# A nanobody against archaeal ribosomal protein L1

A lysine on one helix of archaeal 50S ribosomal protein L1 lies where two loops of the starting nanobody meet. Both rest against it, and one also hydrogen-bonds to its backbone.

Target sequence: MNKQDVQKALEELKKQPKRKFTQSYDLIINLKNLVVKSNPVDFFVTLNHSKGREVKIAAFVGAELEAQAKEHCDLVIREKDFEKYQNDKKAAKKLAESYDYFIAQATLMPKVAAAVGRVFGPKQKMPNPKLGCVVPPNANLEPLITKLRRTVRMRATKATNLQCMVGKEDQSEEELIDNILNVYNTSVKQLPNEDQNIKNTSIKLTMGKPVNI

Starting nanobody: EVQLVESGGGVVQPGRSLRLSCAASGFSIRKDALHWVRQAPGKGLEWIGYIDALDLKGYNPSLKSLVTISRDDSTNTLYLQMNSLRAEDTAIYYCAKWDWNWDSSGGFTFTIYWGKGTLVTVSS

Modelled complex:
């Protein structure tokens, strides 16, 4: 897949009926030669450009990180408030569903787990240590938050495809092409049989039909 | 099984540089976050920095200008480069892997995998 292939597909998408709102581009990679139930695919890609939309990030913090969390995160959950979620599973479920990523101060992780672990665990919403989301109290949050806002998860556990938002109509074509190529190339490298696991790749607008790349 | 083995410590003169290594086995460092931590004699643990699965690096602000974290995915090895060493940098240096595991039944474990440490002594 190269720049020209993506450009051609984007031109075809522009021929579809326009909508009154700014639509998102979704990249769809259909897989073959893979049994996802027994060999699930689950990885993250950090885009070089914004995917155009809100990635909401909540932080479980103590005093050490509270000021930074207020500046950079969309919700700050202070240590004294963790117990609210332990006693109210409906609130914890709503929290898990309302935010894309959670970060937590490392020294507070046992309390975070006690408060939300029963709800967040099955939803795979616990702060992910592999993404650096479990942070020491003297960390700088800004680089982590900036990265998370541009990170997409590529997951095939039931359906044999990978799908993510890669941008919006109001972004430059060059940014959109870079994001698409980055996701595609990273996906090939992450798949067990690389390009032999790719059946086809398509791009669509939110309310549009897919166009093969 | 997860194992972390630090090396490269020793006696070094002030002002010199030193590169520590952490050989990892039982997991791939390219898909994980790894941390460097040190403990000076008679003091608590001091976090140095990390590199995550997406190559984002974070450092303790007080050490940021003195250290660089890197890794070599082909050898599954984490590195800590330390420059302009001072007597106060004398410590045991550890690499660490922080891991949280939970299951659909609500089971939860928190594990820190530590190396055995490597001693760095900065002395004239």
């Amino acid at each position: 897949m190269n720049k020209q292939d993506v450009q051609k597909a984007l031109e075809e998408l522009k021929k579809q009926p326009k909508r009154k709102f700014t639509q998102s581009y979704d990249l769809i990679i259909n897989l073959k030669n893979l049994v996802v139930k027994s060999n699930p695919v689950d990885f993250f890609v950090t885009l070089n450009h914004s995917k155009g939309r809100e990635v909401k990030i909540a932080a479980f913090v103590g005093a050490e990180l509270e000021a930074q969390a207020k500046e950079h995160c969309d919700l700050v959950i202070r240590e004294k408030d963790f117990e609210k979620y332990q006693n109210d599973k409906k609130a914890a479920k709503k929290l898990a569903e309302s935010y894309d990523y959670f970060i937590a101060q490392a020294t507070l992780m046992p309390k975070v787990a006690a408060a939300v672990g029963r709800v967040f665990g099955p939803k795979q919403k616990m702060p992910n240590p592999k993404l650096g989301c479990v942070v020491p109290p003297n960390a700088n949050l800004e680089p982590l938050i900036t990265k998370l806002r541009r990170t997409v998860r590529m997951r095939a556990t039931k359906a044999t495809n990978l799908q993510c938002m890669v941008g919006k109509e109001d972004q430059s074509e060059e940014e959109l092409i870079d994001n698409i190529l980055n996701v595609y190339n990273t996906s090939v490298k992450q798949l067990p049989n690389e390009d032999q696991n790719i059946k086809n790749t398509s791009i669509k607008l939110t309310m549009g039909k897919p166009v093969n790349i | 099984e997860v194992q972390l083995v630090e090396s490269g410590g020793g006696v070094v003169q002030p002002g010199r540089s030193l590169r520590l290594s952490c050989a990892a086995s039982g997991f791939s460092i390219r898909k994980d976050a790894l941390h460097w931590v040190r403990q000076a004699p008679g003091k608590g643990l001091e976090w140095i920095g990390y590199i995550d699965a997406l190559d984002l690096k974070g450092y303790n602000p007080s050490l940021k200008s003195l250290v660089t974290i890197s890794r070599d995915d082909s050898t599954n090895t984490l590195y800590l480069q330390m420059n302009s060493l001072r007597a106060e940098d004398t410590a045991i240096y550890y690499c660490a892997k922080w891991d949280w595991n939970w299951d659909s039944s609500g089971g939860f474990t928190f594990t820190i995998y530590w190396g055995k440490g490597t001693l760095v002594t900065v002395s004239s």

That lysine is target Lys130. Numbering runs sequentially along each chain, without an antibody scheme, and all mutations are in the binder. Structures and binding effects alike are computed rather than measured, and may be mistaken.

## The CDR3 aromatics and the CDR2 face

Variant 1 makes W102Y and F108Y in CDR3, where Trp102 rests on target Gly121 and Phe108 on target Ala113 and Met126. It comes out ahead in the prediction and becomes the working design. Tyr102 has no lasting contact, Tyr108 covers target Gly121 and Met126, and binder Trp100 picks up Ala113. The rings may share this surface better, though neither mutation is tested alone.

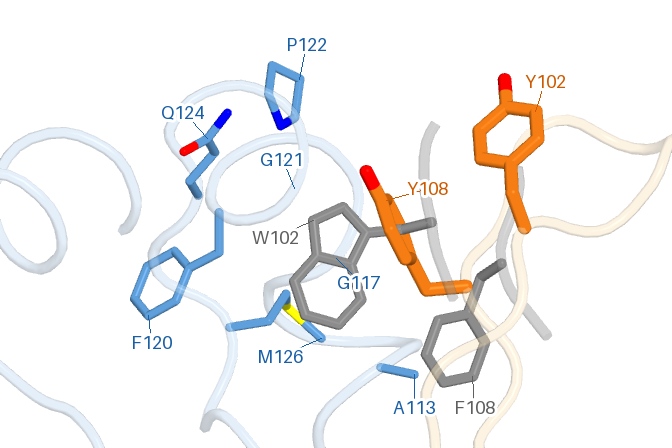
F108Y and W102Y near target Ala113, Gly121 and Met126, with old side chains gray, new ones orange and target residues blue. Each close-up shows one of several predicted models, with close polar atoms joined by dashes; only those that persist from model to model count as bonds in the text.

Variant 2 pairs L54I in CDR2 with G107E in CDR3. Leu54 lies against target Phe44, Leu131 and Lys147, while Gly107 has no steady partner. The pair comes out behind and is dropped. Ile54 keeps those contacts and adds a backbone hydrogen bond to Lys147, but Glu107 finds nothing to hold. Binder Asp52 loses its salt bridge to Lys147, which may be the cost.

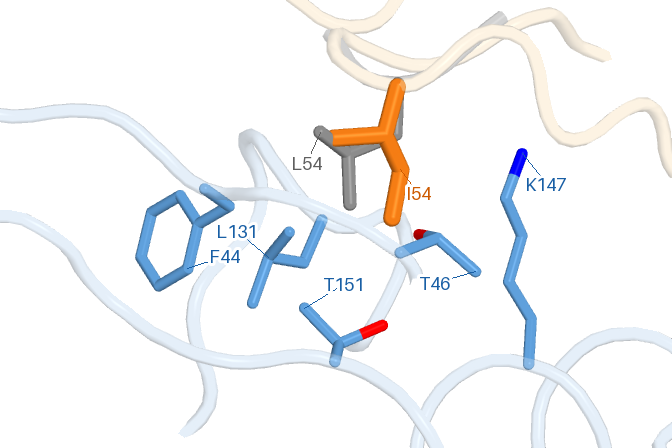
L54I beside target Phe44, Leu131 and Lys147.

Variant 3 carries Y50L in CDR2 and D99A in CDR3. Tyr50 sits on target Gly132, and Asp99 grazes target Pro129. In the prediction it comes out ahead, so both mutations are kept. Leu50 and Ala99 only brush those same residues, leaving the gain unexplained.

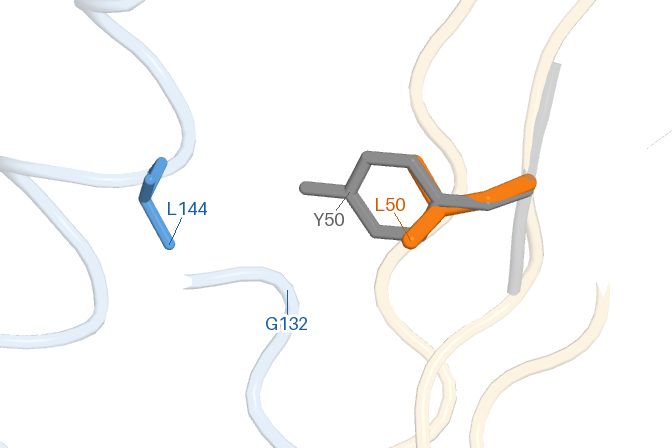
Y50L near target Gly132 and Leu144.

Variant 4 is G58N alone, at a CDR2 glycine with no steady target contact. It comes out ahead, and Asn58 joins the working design. Asn58 hydrogen-bonds to the backbone of target Asn140, and binder Arg30 gains a bond to the backbone of target Lys189. The amide probably helps by reaching a loop that glycine cannot.

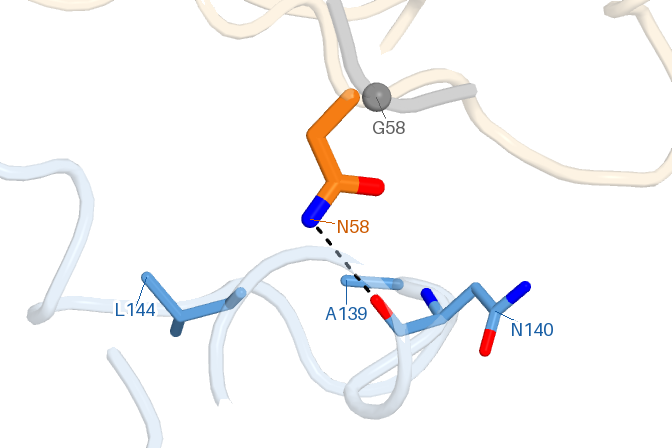
G58N beside target Ala139 and Asn140.

Variant 5 combines A33Y in CDR1 with N58L and Y59Q in CDR2. Ala33 touches target Lys130, Asn58 bonds to target Asn140, and Tyr59 skims that same asparagine. This one comes out far behind and is discarded. No reliable bound arrangement emerges, so the contacts cannot be read. Tyrosine might crowd Lys130, and a leucine side chain cannot hydrogen-bond, but the effects are not separable.

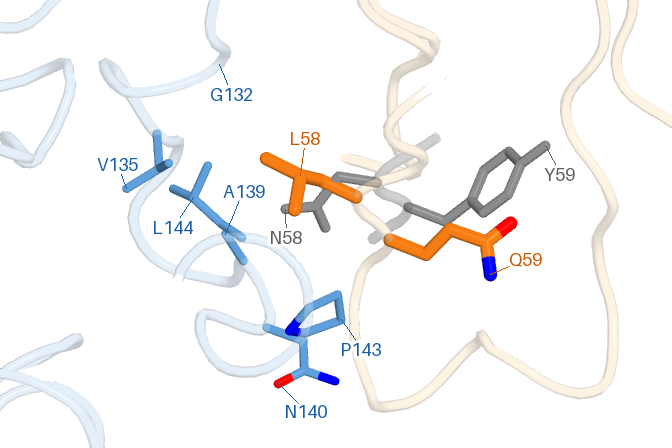
N58L and Y59Q near target Ala139, Asn140 and Pro143.

## Around target Gly121 and Gly132

Variant 6 makes Y108N and F110Y in CDR3. Tyr108 now lies on target Gly121 and bonds to its backbone, while Phe110 touches target Met109 and Val134. The variant comes out behind, leaving the working design unchanged. Asn108 contacts and bonds to target Gly117 instead, binder Tyr102 takes up Gly121, and the binder's Arg30 bond disappears. Tyr110 keeps its neighbors. Losing the ring at 108 may hurt, as may placing a hydroxyl among nonpolar side chains at 110.

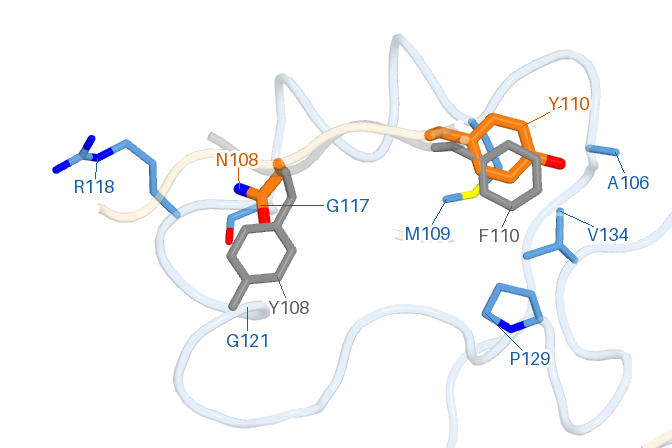
Y108N and F110Y with target Met109, Gly117, Gly121 and Val134.

Variant 7 restores starting residues through L50Y and A99D. At this stage Leu50 has no stable contact, and Ala99 grazes target Pro129. The prediction comes out about level, so Leu50 and Ala99 stay. Tyr50 touches target Gly132 and bonds to its backbone, binder Trp47 gains target Asn138, and Asp99 only skims Pro129. The pair's earlier advantage may depend on the surrounding sequence.

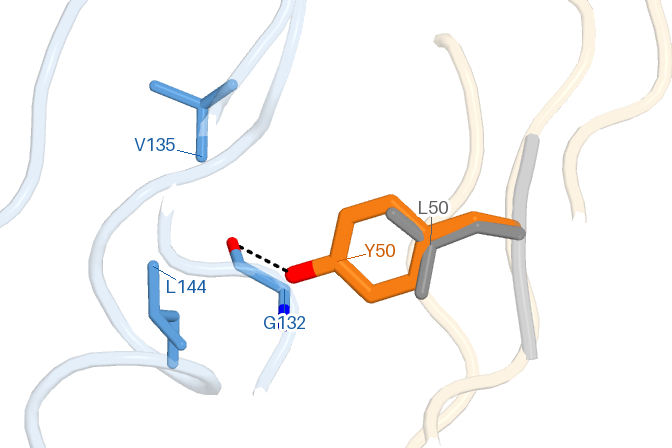
L50Y near target Gly132, Val135 and Leu144.

## Around target Leu131 and Lys147

Variant 8 brings together D52S, L54I and G107E. Asp52 touches target Leu131 and forms a salt bridge with target Lys147, Leu54 contacts both plus target Phe44, and Gly107 has no partner. It comes out ahead in the prediction, and all three mutations carry forward. Ser52 bonds to the Leu131 backbone, Ile54 gives up Phe44 but makes a backbone hydrogen bond to Lys147, and Glu107 forms a salt bridge with target Arg118. A small neutral hydroxyl may suit the Leu131 backbone better than a carboxylate. Serine cannot take sole credit for the contrast with variant 2, because binder positions 50, 58 and 99 also differ.

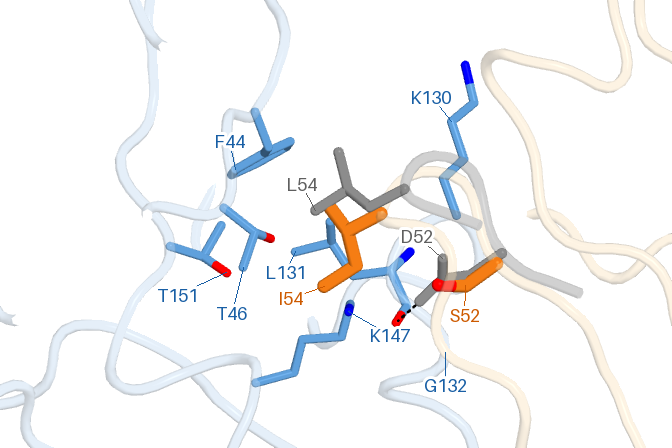
D52S and L54I beside target Lys130, Leu131 and Lys147.

Variant 9 makes L50Y, I54L and E107H. Leu50 now rests on target Gly132, Ile54 on target Leu131 and Lys147, and Glu107 pairs with target Arg118. It comes out roughly even and is not adopted. His107 loses the salt bridge and binder Ser52 its hydrogen bond, while Tyr50 bonds to the Gly132 backbone and Leu54 reaches target Thr151. Gains and losses plausibly cancel.

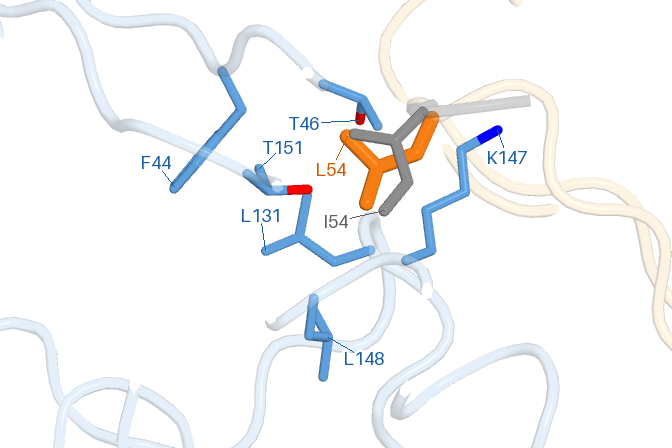
I54L among target Leu131, Lys147 and Thr151.

## Around target Lys130 and Val134

Variant 10 introduces A33W and F110Y. Ala33 sits against target Lys130, and Phe110 against target Met109 and Val134. In the prediction it comes out far behind, and neither mutation is kept. Trp33 reaches target Pro129 as well as Lys130, but Tyr110 loses steady contact. Binder Asp32 and Leu50 also lose their packing, and Ser52 its hydrogen bond. Since Tyr110 holds its contacts in variant 6, the bulky indole is the likelier source of disruption.

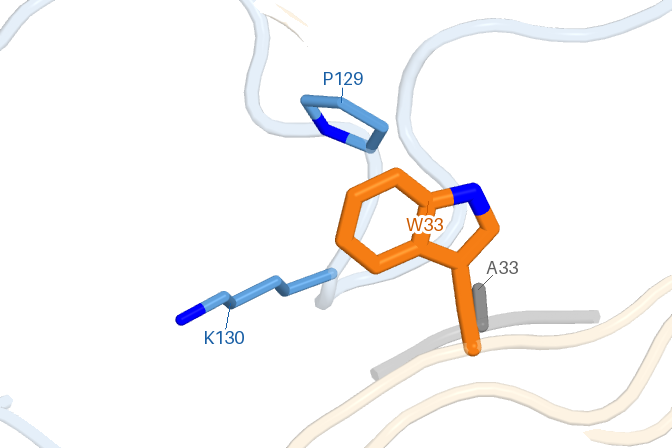
A33W beside target Pro129 and Lys130.

Variant 11 has L50Q and F110L, replacing the leucine on target Gly132 and the ring on target Met109 and Val134. It comes out behind and is set aside. Gln50 only brushes Gly132 and Val134, Leu110 retains just Met109, and binder Ser52 loses its hydrogen bond. Thinner nonpolar packing may outweigh a new backbone bond between binder Asp55 and target Lys147.

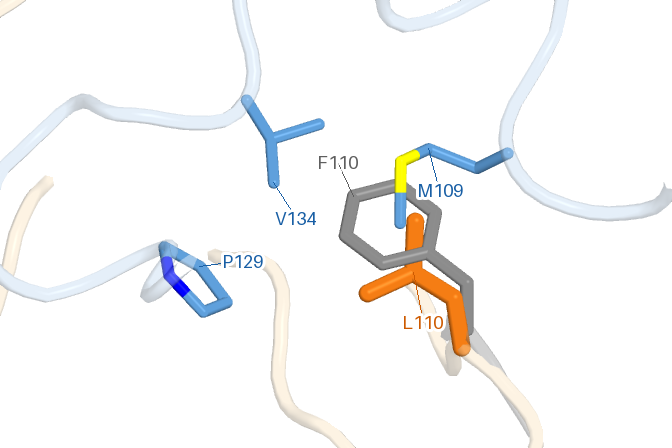
F110L with target Met109, Pro129 and Val134.

Variant 12 couples A33Y with I54E, where Ala33 meets target Lys130 and Ile54 meets target Leu131 and Lys147. The pair comes out far behind, and the working design stands. The nanobody cannot be placed with confidence. Crowding at 33 is again plausible, as is a penalty for putting charge against Leu131, even with a lysine nearby.

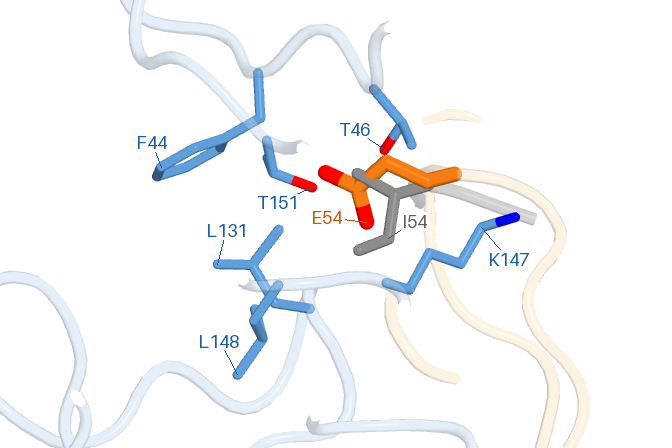
I54E laid onto the earlier design's pose, near target Phe44, Leu131 and Lys147.

## From target Gly132 toward Met126

Variant 13 applies L50Y, I54L and A99D. Leu50 touches target Gly132, Ile54 touches target Leu131 and Lys147, and Ala99 skims target Pro129. The prediction is about level, and nothing carries forward. Tyr50 bonds to the Gly132 backbone, Leu54 adds target Thr151, and Asp99 has no steady partner. Binder Ser52 loses its bond, while Ala53 and Leu56 lose some packing, suggesting another even trade.

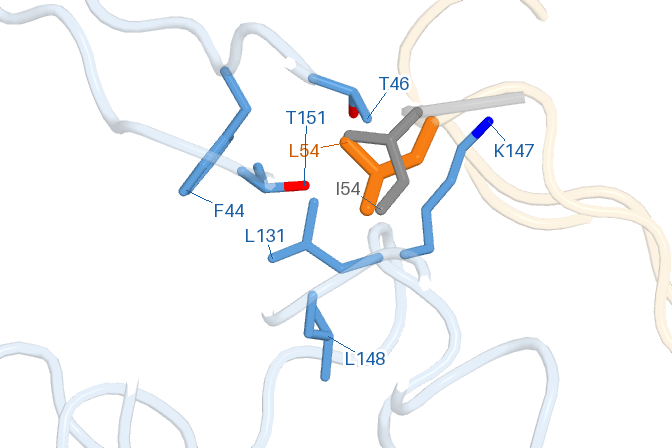
I54L near target Phe44, Leu131, Lys147 and Thr151.

Variant 14 makes D32A in CDR1 and W100S in CDR3. Asp32 rests on target Lys130. Trp100 spans target Met109, Ala113, Met126 and Pro129, and bonds to the Pro127 backbone. The variant comes out about even and is not retained. Ala32 grazes Lys130, Ser100 keeps only Pro129, and the binder's Ser52 bond and Glu107 salt bridge vanish. Other binder residues may compensate: Ile54, Tyr102 and Tyr108 gain target Phe44, Gly121 and Met109, respectively. The contacts do not fully explain this tolerance.

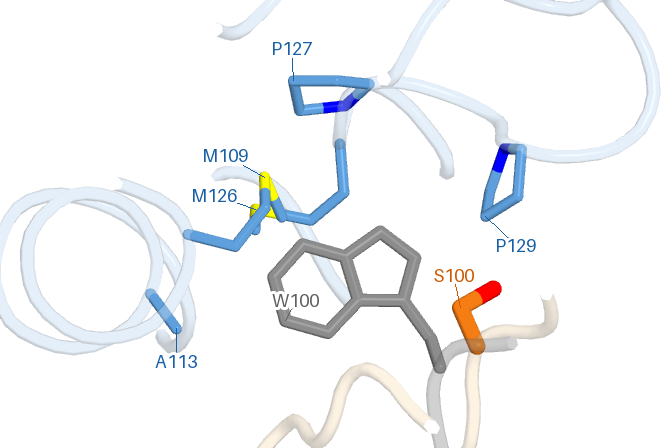
W100S with target Met109, Ala113, Met126, Pro127 and Pro129.

Variant 15 combines S52G and Y108D. Ser52 touches target Leu131 and bonds to its backbone, while Tyr108 covers target Gly121 and Met126 and bonds to the Gly121 backbone. This pair comes out far behind in the prediction and is dropped. Gly52 only brushes target Lys130 and Leu131, and Asp108 skims target Gly117. The binder also loses the Trp100 hydrogen bond, the Glu107 salt bridge and Ala53's packing against Lys130. Removing a hydroxyl from CDR2 and a ring from CDR3 probably loosens both loops.

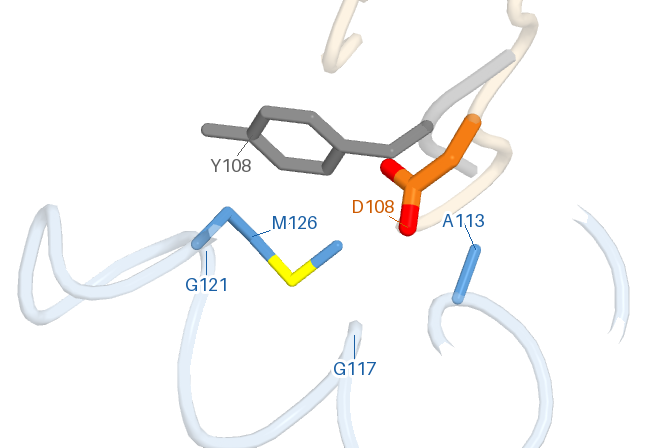
Y108D near target Gly117, Gly121 and Met126.

## The whole interface

The best design overall is variant 8, which comes out far ahead of the start and has a confidently predicted interface. It carries Y50L, D52S, L54I, G58N, D99A, W102Y, G107E and F108Y.

Final nanobody: EVQLVESGGGVVQPGRSLRLSCAASGFSIRKDALHWVRQAPGKGLEWIGLISAIDLKNYNPSLKSLVTISRDDSTNTLYLQMNSLRAEDTAIYYCAKWAWNYDSSGEYTFTIYWGKGTLVTVSS

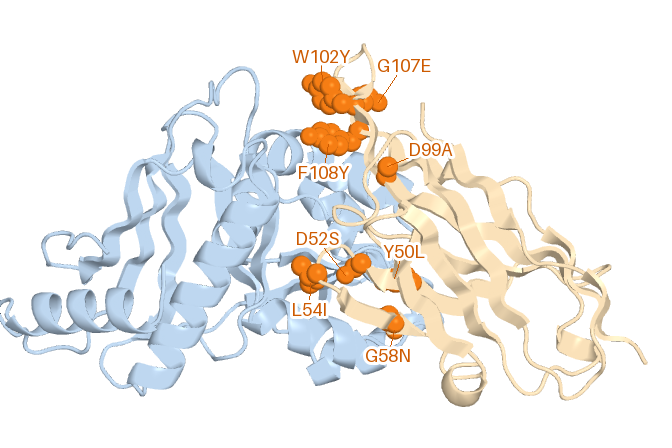
The final complex, with the target pale blue, the binder pale orange and side chains that differ from the start as orange spheres.

The predictions favor small binder residues around target Lys130 and Leu131: alanine at 33, with Ser52 and Ala53 bonding to the target backbone. Beside them, either leucine or isoleucine at 54 suits target Leu131 and Lys147. Asn58, which bonds to the backbone of target Asn140, is the only gain traced to a single mutation.

In CDR3, they favor aromatic rings, with Tyr108 over target Gly121 and Met126, and Phe110 across target Met109 and Val134. Binder Trp47, Leu56 and Trp98 add packing but, like Ala53, are never varied. Trp100 and Glu107 make convincing contacts, yet each is replaced in a variant that comes out level. Position 50 accepts leucine or tyrosine.

The clearest thing to avoid is a large aromatic at binder position 33, since every variant carrying one comes out far behind. The predictions also disfavor small polar or acidic residues at 108 and the tested replacements of Phe110, and more tentatively Gln50, Gly52 and Glu54. Each of these warnings rests on mutations made in combination.